# A nanobody against a Bacillus DUF370 protein

The target was a DUF370 domain-containing protein from an unclassified Bacillus, possibly a single domain of it.

Target sequence: MYIHVGENIMVRADEMIVMLAKETVQASEQMQKLLEEKEEQIIDIANGPYKSIVFTESDIYLSPIATSTLKRQITELNNHALFI

Starting nanobody: QVQLQESGGGTVQPGGSLKLSCSAAPEIAGSIKNVGWFRQAPGQEREFVAGIKLEDGTTYYADSVKGRFTISRDNAMNAVYLQMNSVKAEDTAVYYCAAQLFGFPIRHQGFYDYWGQGTQVTVSS

The predicted pose of the binder on its target:
Amino acid sequence: MYIHVGENIMVRADEMIVMLAKETVQASEQMQKLLEEKEEQIIDIANGPYKSIVFTESDIYLSPIATSTLKRQITELNNHALFI
Amino acid sequence: QVQLQESGGGTVQPGGSLKLSCSAAPEIAGSIKNVGWFRQAPGQEREFVAGIKLEDGTTYYADSVKGRFTISRDNAMNAVYLQMNSVKAEDTAVYYCAAQLFGFPIRHQGFYDYWGQGTQVTVSS
């Protein structure tokens, strides 16, 4: 099961930990410090303005996709899995 | 209106020195947390050069410029400087000043909110 996080980049849904809006991270000094500690894991796939930050087990993605869109993908995957 | 402006670019001989300046408009100067310098050579991606946290003065450098470049600040003038010493041909690029309003990692260009227009540095014999 994969979630589209920008352009041609796919992330395994079962490896996702949390998705945060840009504004949420900007409002949290704790999240800013965490990003500094994990700087080497940051992958910028937005190449400009980003809308969300996606935390996974291995990497942290700067995504051009809003969290509402990412959450909708997860909801659709869960609904599909229930009907299989 | 220009929010960040670079100055001090030009032509310099290999082994020479050049000092770049970055000034912020008064409207944003008090809100800036971090300042970074980036550069872009023709046909290359923009890359981090140096950065400074304004809160405590901590500095950061790309490996390619360590020991040759020094980033510093002048709080009275709301200015940040990049002293470029022992310059090499590979230092030829457009140099950009950038500012962060939040305490994000300083090396990643995606976290910078304001960008200057760039100043050309050319290292030639």

Numbering runs sequentially along each chain and follows no antibody scheme. The site spanned a helical stretch of the target from Lys22 to Glu39, strand residues Ile42, Asp44, Ile53 and Leu62, and a loop from Ala46 to Tyr50. The nanobody met it mainly through CDR3, with help from CDR2.

All structures and binding effects here were computed, and however plausible, none was measured. Each round made one swap in the template, the best design up to that point.

## CDR3 over the strands

The first round put tyrosine in place of the binder's His108, which lay against target Glu39 and Ile42 and hydrogen-bonded to the Glu39 backbone. Predicted affinity was lower. No reliable binding arrangement emerged, leaving the cause unclear.

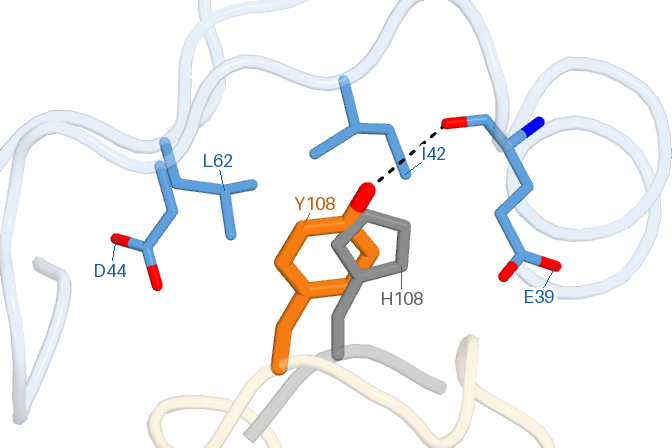
Tyrosine in place of His108 near Glu39 and Ile42, with the old side chain gray, the new one orange and target residues blue. Here and below, any dashes link polar atoms that lie close in one sampled model; the text counts only contacts that most of the models share.

Next came phenylalanine in place of the same His108. The modelled interface improved, and this became the template. The ring kept Glu39 and Ile42 without the hydrogen bond, suggesting that nonpolar cover for Ile42 was worth more.

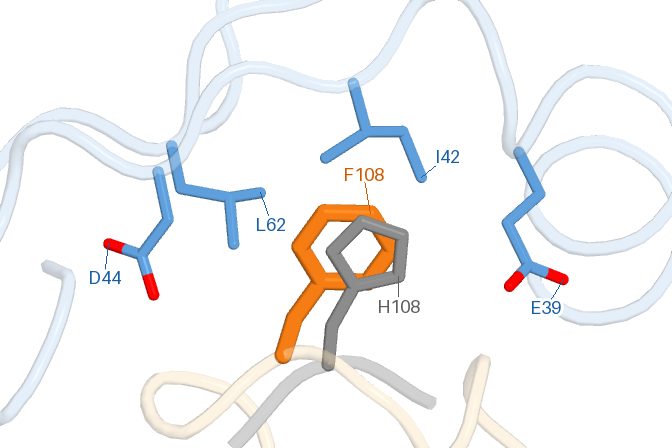
Phenylalanine in place of His108, with target Glu39, Ile42, Asp44 and Leu62.

Alanine then went in place of the binder's Gly110, whose backbone hydrogen-bonded to target Asp44. Predicted affinity was higher, and the swap was kept. Alanine only grazed Asp44, Gly48, Tyr50 and Leu62, while the binder's Phe111 lost a contact with target Leu35. These contacts hardly explain the gain, though alanine may have stiffened the loop.

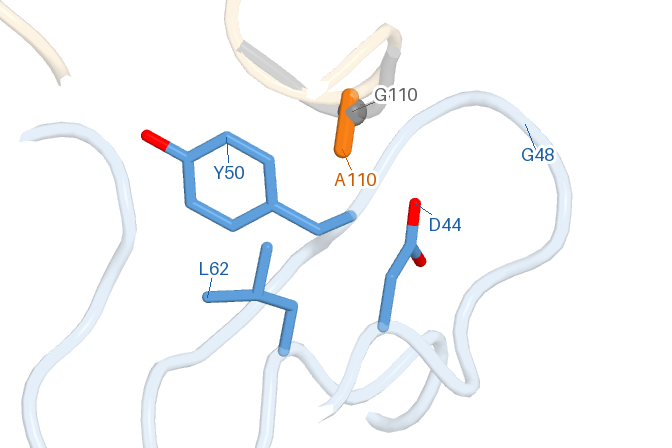
Alanine in place of Gly110, with target Asp44, Gly48, Tyr50 and Leu62.

Leucine was tried in place of the binder's Phe111, which rested on target Tyr50, Ile53 and Leu62. Predicted affinity was essentially unchanged, so phenylalanine stayed. Leucine held Tyr50 and Leu62 but missed Ile53, implying that a smaller hydrophobic group could serve.

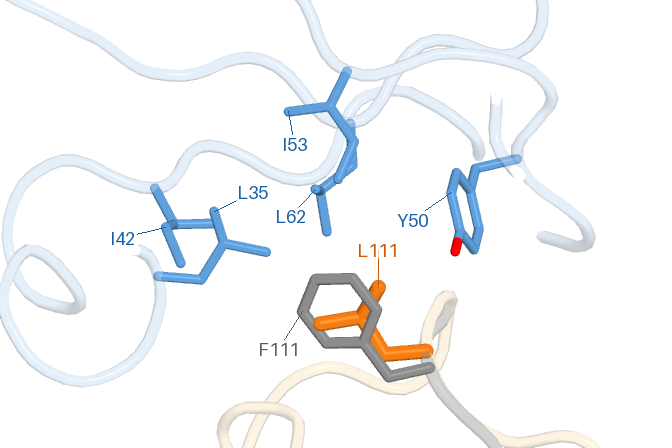
Leucine in place of Phe111, with target Tyr50, Ile53 and Leu62.

## The helical face

The binder's Pro105 nestled against target Leu35, Glu36 and Glu39. With tyrosine in its place, the modelled interface deteriorated sharply. The complex could not be placed with confidence; perhaps the ring was too bulky, or the loop needed proline's constrained backbone.

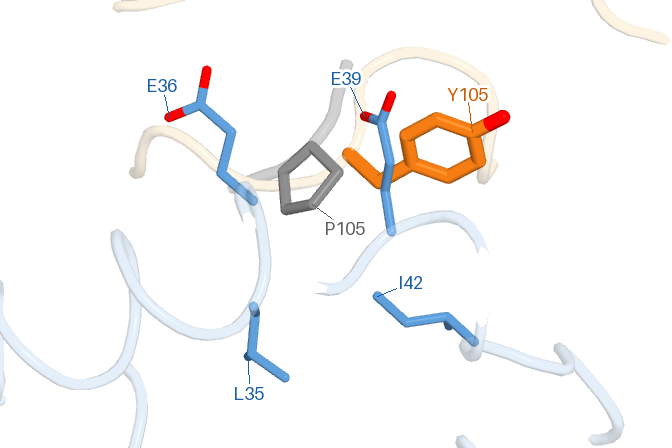
Tyrosine in place of Pro105, with target Leu35, Glu36 and Glu39.

The following round put leucine in place of the binder's Phe104, which touched target Val25, Gln26, Gln32 and Leu35. The modelled interface improved, and leucine joined the template. It retained only Gln32, but the binder's Pro105 now reached target Ile42. The smaller side chain may have let the loop settle more favorably.

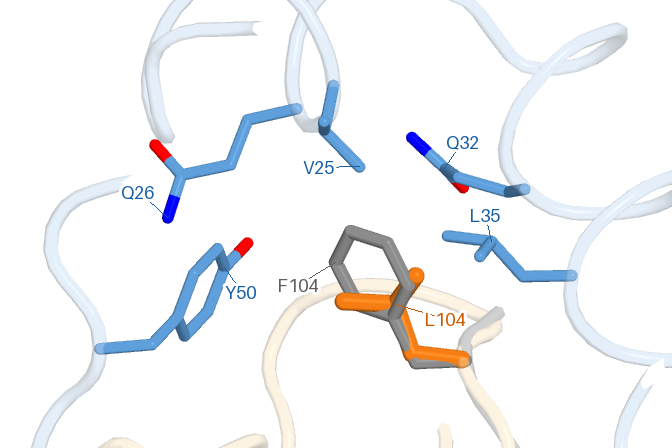
Leucine in place of Phe104, with target Val25, Gln26, Gln32 and Leu35.

## The flanks of the site

Histidine was tested in place of the binder's Ala110, by then resting on target Tyr50. Predicted affinity was far lower. Histidine left Tyr50, touched Asp44 and Gly48, and hydrogen-bonded to the backbones of Ala46 and Gly48. Those bonds probably could not repay the cost of fitting a large polar ring there.

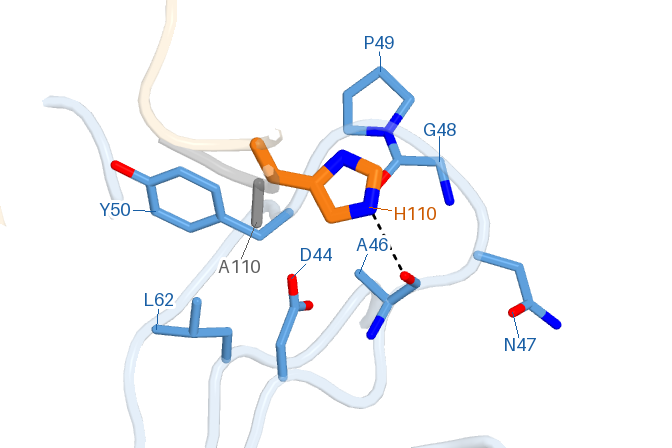
Histidine in place of Ala110, with target Asp44, Ala46, Gly48 and Tyr50.

On the other flank, leucine went in place of the binder's Phe102, which leaned on target Gln26. The modelled interface deteriorated. Leucine touched Gln26 and Gln32, but the backbone hydrogen bond from the binder's Gly103 to Gln32 disappeared. The aromatic ring may have held the loop in position for that bond.

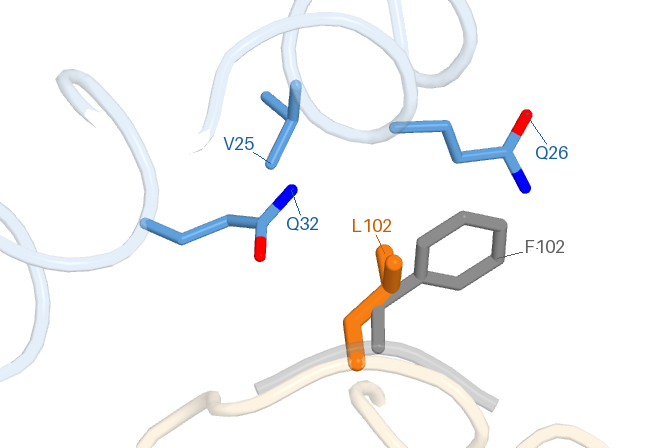
Leucine in place of Phe102, with target Val25, Gln26 and Gln32.

The binder's Asp113 just brushed target Lys22 and Gln26. Histidine in its place gave lower predicted affinity. It made no lasting contact with the target, and removing a negative charge near Lys22 may have cost a loose attraction.

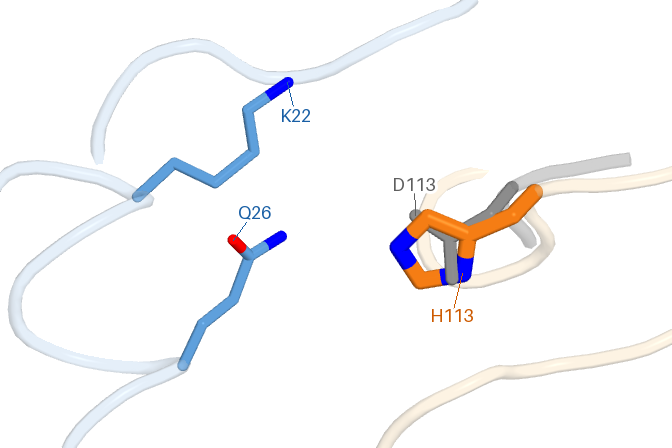
Histidine in place of Asp113, with target Lys22 and Gln26.

## Around Glu36 and Glu39

Valine was put in place of the binder's Phe108, which now covered target Leu62 as well as Glu39 and Ile42. Predicted affinity was lower. Valine touched only Ile42, presumably being too short to span the patch.

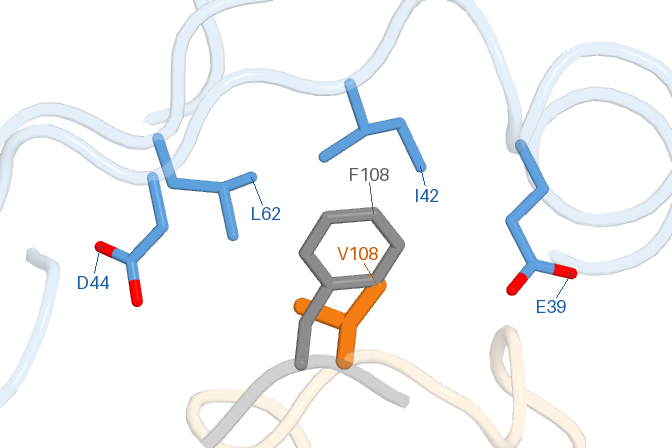
Valine in place of Phe108, with target Glu39, Ile42 and Leu62.

Another round put glutamate in place of the binder's Pro105, seated among target Leu35, Glu36, Glu39 and Ile42. Predicted affinity was much lower, and no dependable bound structure resulted. Repulsion from the target's glutamates was plausible, but uncharged tyrosine had also fared badly, pointing to the loss of proline's compact, rigid shape.

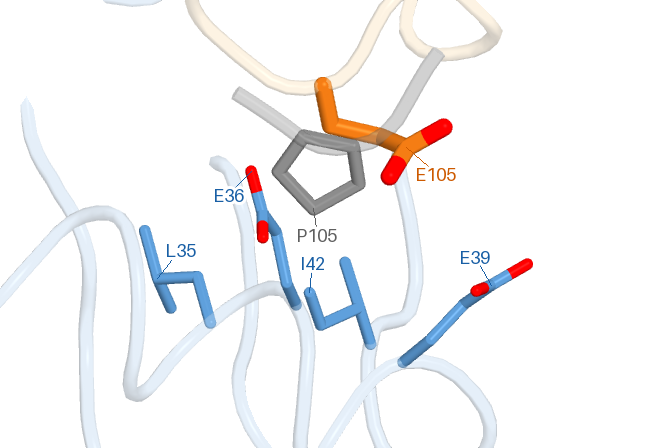
Glutamate in place of Pro105, with target Leu35, Glu36, Glu39 and Ile42.

Lysine went in place of the binder's Arg107, which formed a salt bridge with target Glu39. The modelled interface held level, and arginine remained. Lysine lay along Glu39 and preserved the bridge, so the positive charge seemed to matter more than the group carrying it.

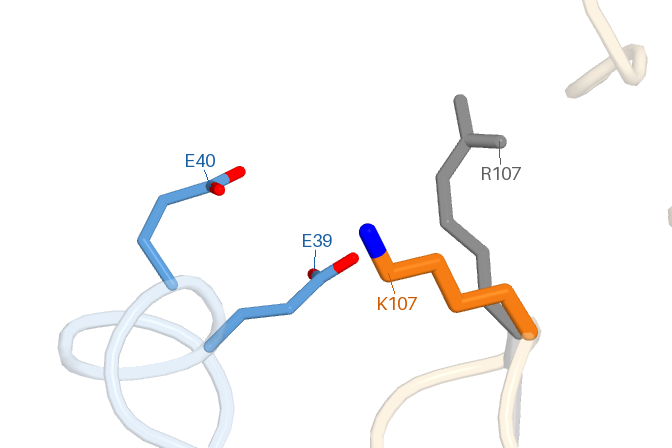
Lysine in place of Arg107, with target Glu39 and Glu40.

In CDR2, arginine was tried in place of Lys53, the salt-bridge partner of target Glu36. Predicted affinity stayed about the same, and the template kept lysine. Arginine made the same bridge, suggesting that either long, basic side chain suited this acid.

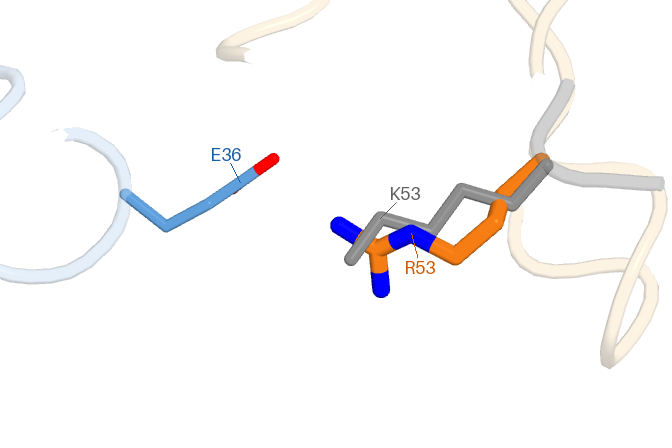
Arginine in place of Lys53, with target Glu36.

## Gln26 and the Ile42 patch

With arginine in place of the binder's Phe102, the ring beside target Gln26, the modelled interface deteriorated. Arginine hydrogen-bonded to the Gln26 backbone and touched Gln32. As with leucine, the binder's Gly103 lost its bond to Gln32, strengthening the inference that phenylalanine supported it.

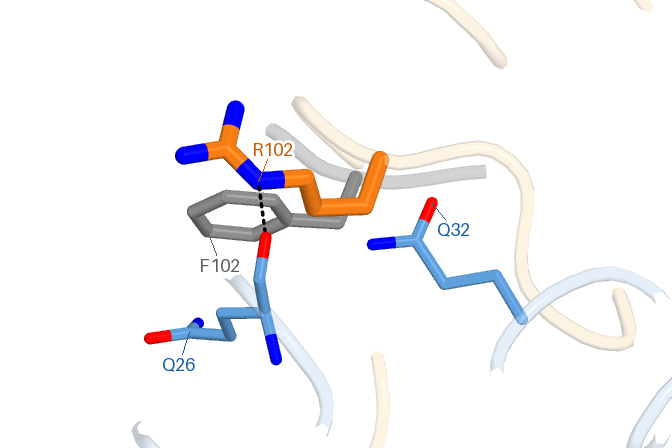
Arginine in place of Phe102, with target Gln26 and Gln32.

Proline was then put in place of the binder's Phe108, which spanned target Glu39, Ile42 and Leu62. Predicted affinity was lower. Proline retained only Leu62, and although the binder's Ala110 gained a backbone hydrogen bond to target Asp44, that apparently did not offset the lost packing.

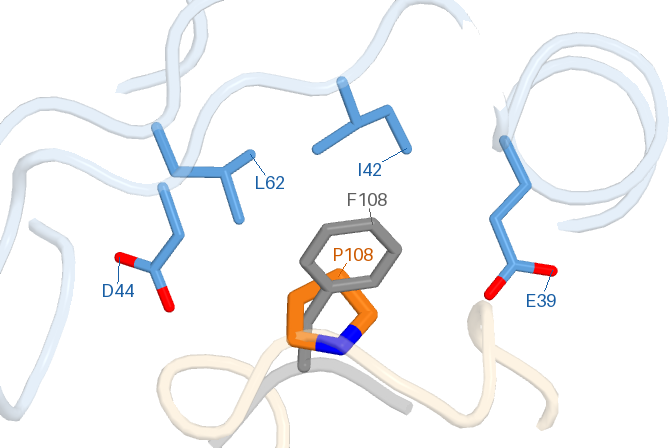
Proline in place of Phe108, with target Glu39, Ile42, Asp44 and Leu62.

Tryptophan in place of Phe108 brought a larger ring to those same target residues. The modelled interface deteriorated. Tryptophan kept Glu39 and Ile42 but missed Leu62, perhaps because it could not sit at the same angle.

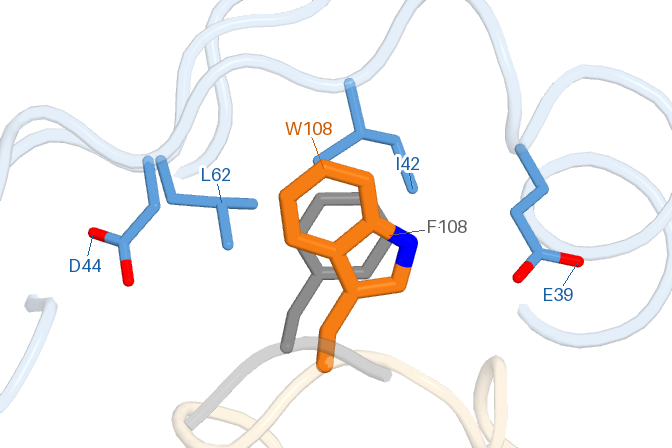
Tryptophan in place of Phe108, with target Glu39, Ile42 and Leu62.

Tyrosine in place of Phe108 added just a hydroxyl to the ring over that patch. Predicted affinity was lower. Unlike in the first round, a bound arrangement emerged: tyrosine touched Glu39 and Ile42 and hydrogen-bonded to the Glu39 backbone, as histidine had, but lost Leu62. The polar group may have drawn the ring away from the hydrophobic surface.

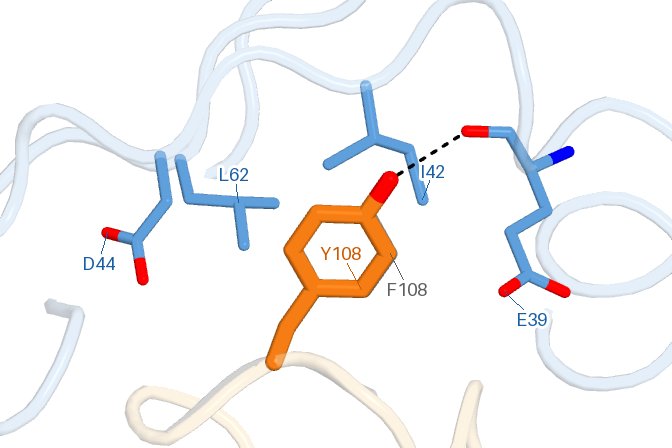
Tyrosine in place of Phe108, with target Glu39, Ile42 and Leu62.

## The whole interface

The best design carried leucine in place of Phe104, phenylalanine in place of His108 and alanine in place of Gly110. Its predicted affinity was far higher than the starting nanobody's, and its interface was modelled with confidence.

Final nanobody: QVQLQESGGGTVQPGGSLKLSCSAAPEIAGSIKNVGWFRQAPGQEREFVAGIKLEDGTTYYADSVKGRFTISRDNAMNAVYLQMNSVKAEDTAVYYCAAQLFGLPIRFQAFYDYWGQGTQVTVSS

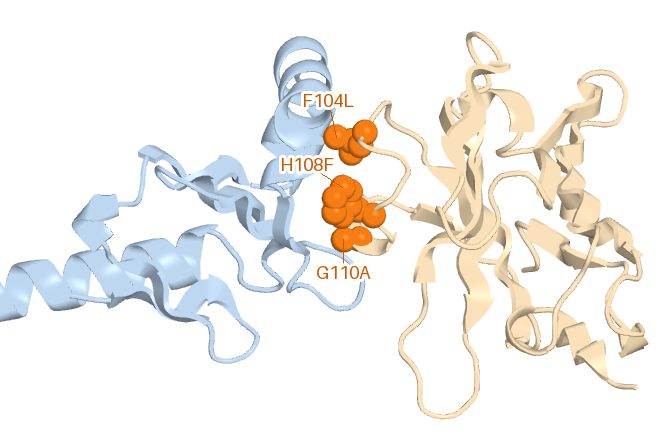
The final complex, with the target pale blue, the binder pale orange and the side chains that differ from the start as orange spheres.

The predictions favored a closely fitted, largely nonpolar CDR3 supported by positive charges. At binder position 108, phenylalanine suited target Glu39, Ile42 and Leu62 better than any smaller, larger or more polar residue tried. Position 110 favored a small alanine beside target Tyr50, while position 111 accepted phenylalanine or leucine against Tyr50 and Leu62.

Along the helical face, the models preferred proline at binder position 105, leucine at 104, and phenylalanine at 102, which accompanied the Gly103 backbone bond to target Gln32. Either lysine or arginine served at positions 53 and 107, opposite target Glu36 and Glu39, and aspartate was preferred to histidine at 113.

The swaps most strongly disfavored were those replacing Pro105 or putting a bulky polar ring at 110. The predictions also argued against trading a well-seated nonpolar side chain for a new hydrogen bond, which repeatedly left the modelled interface poorer.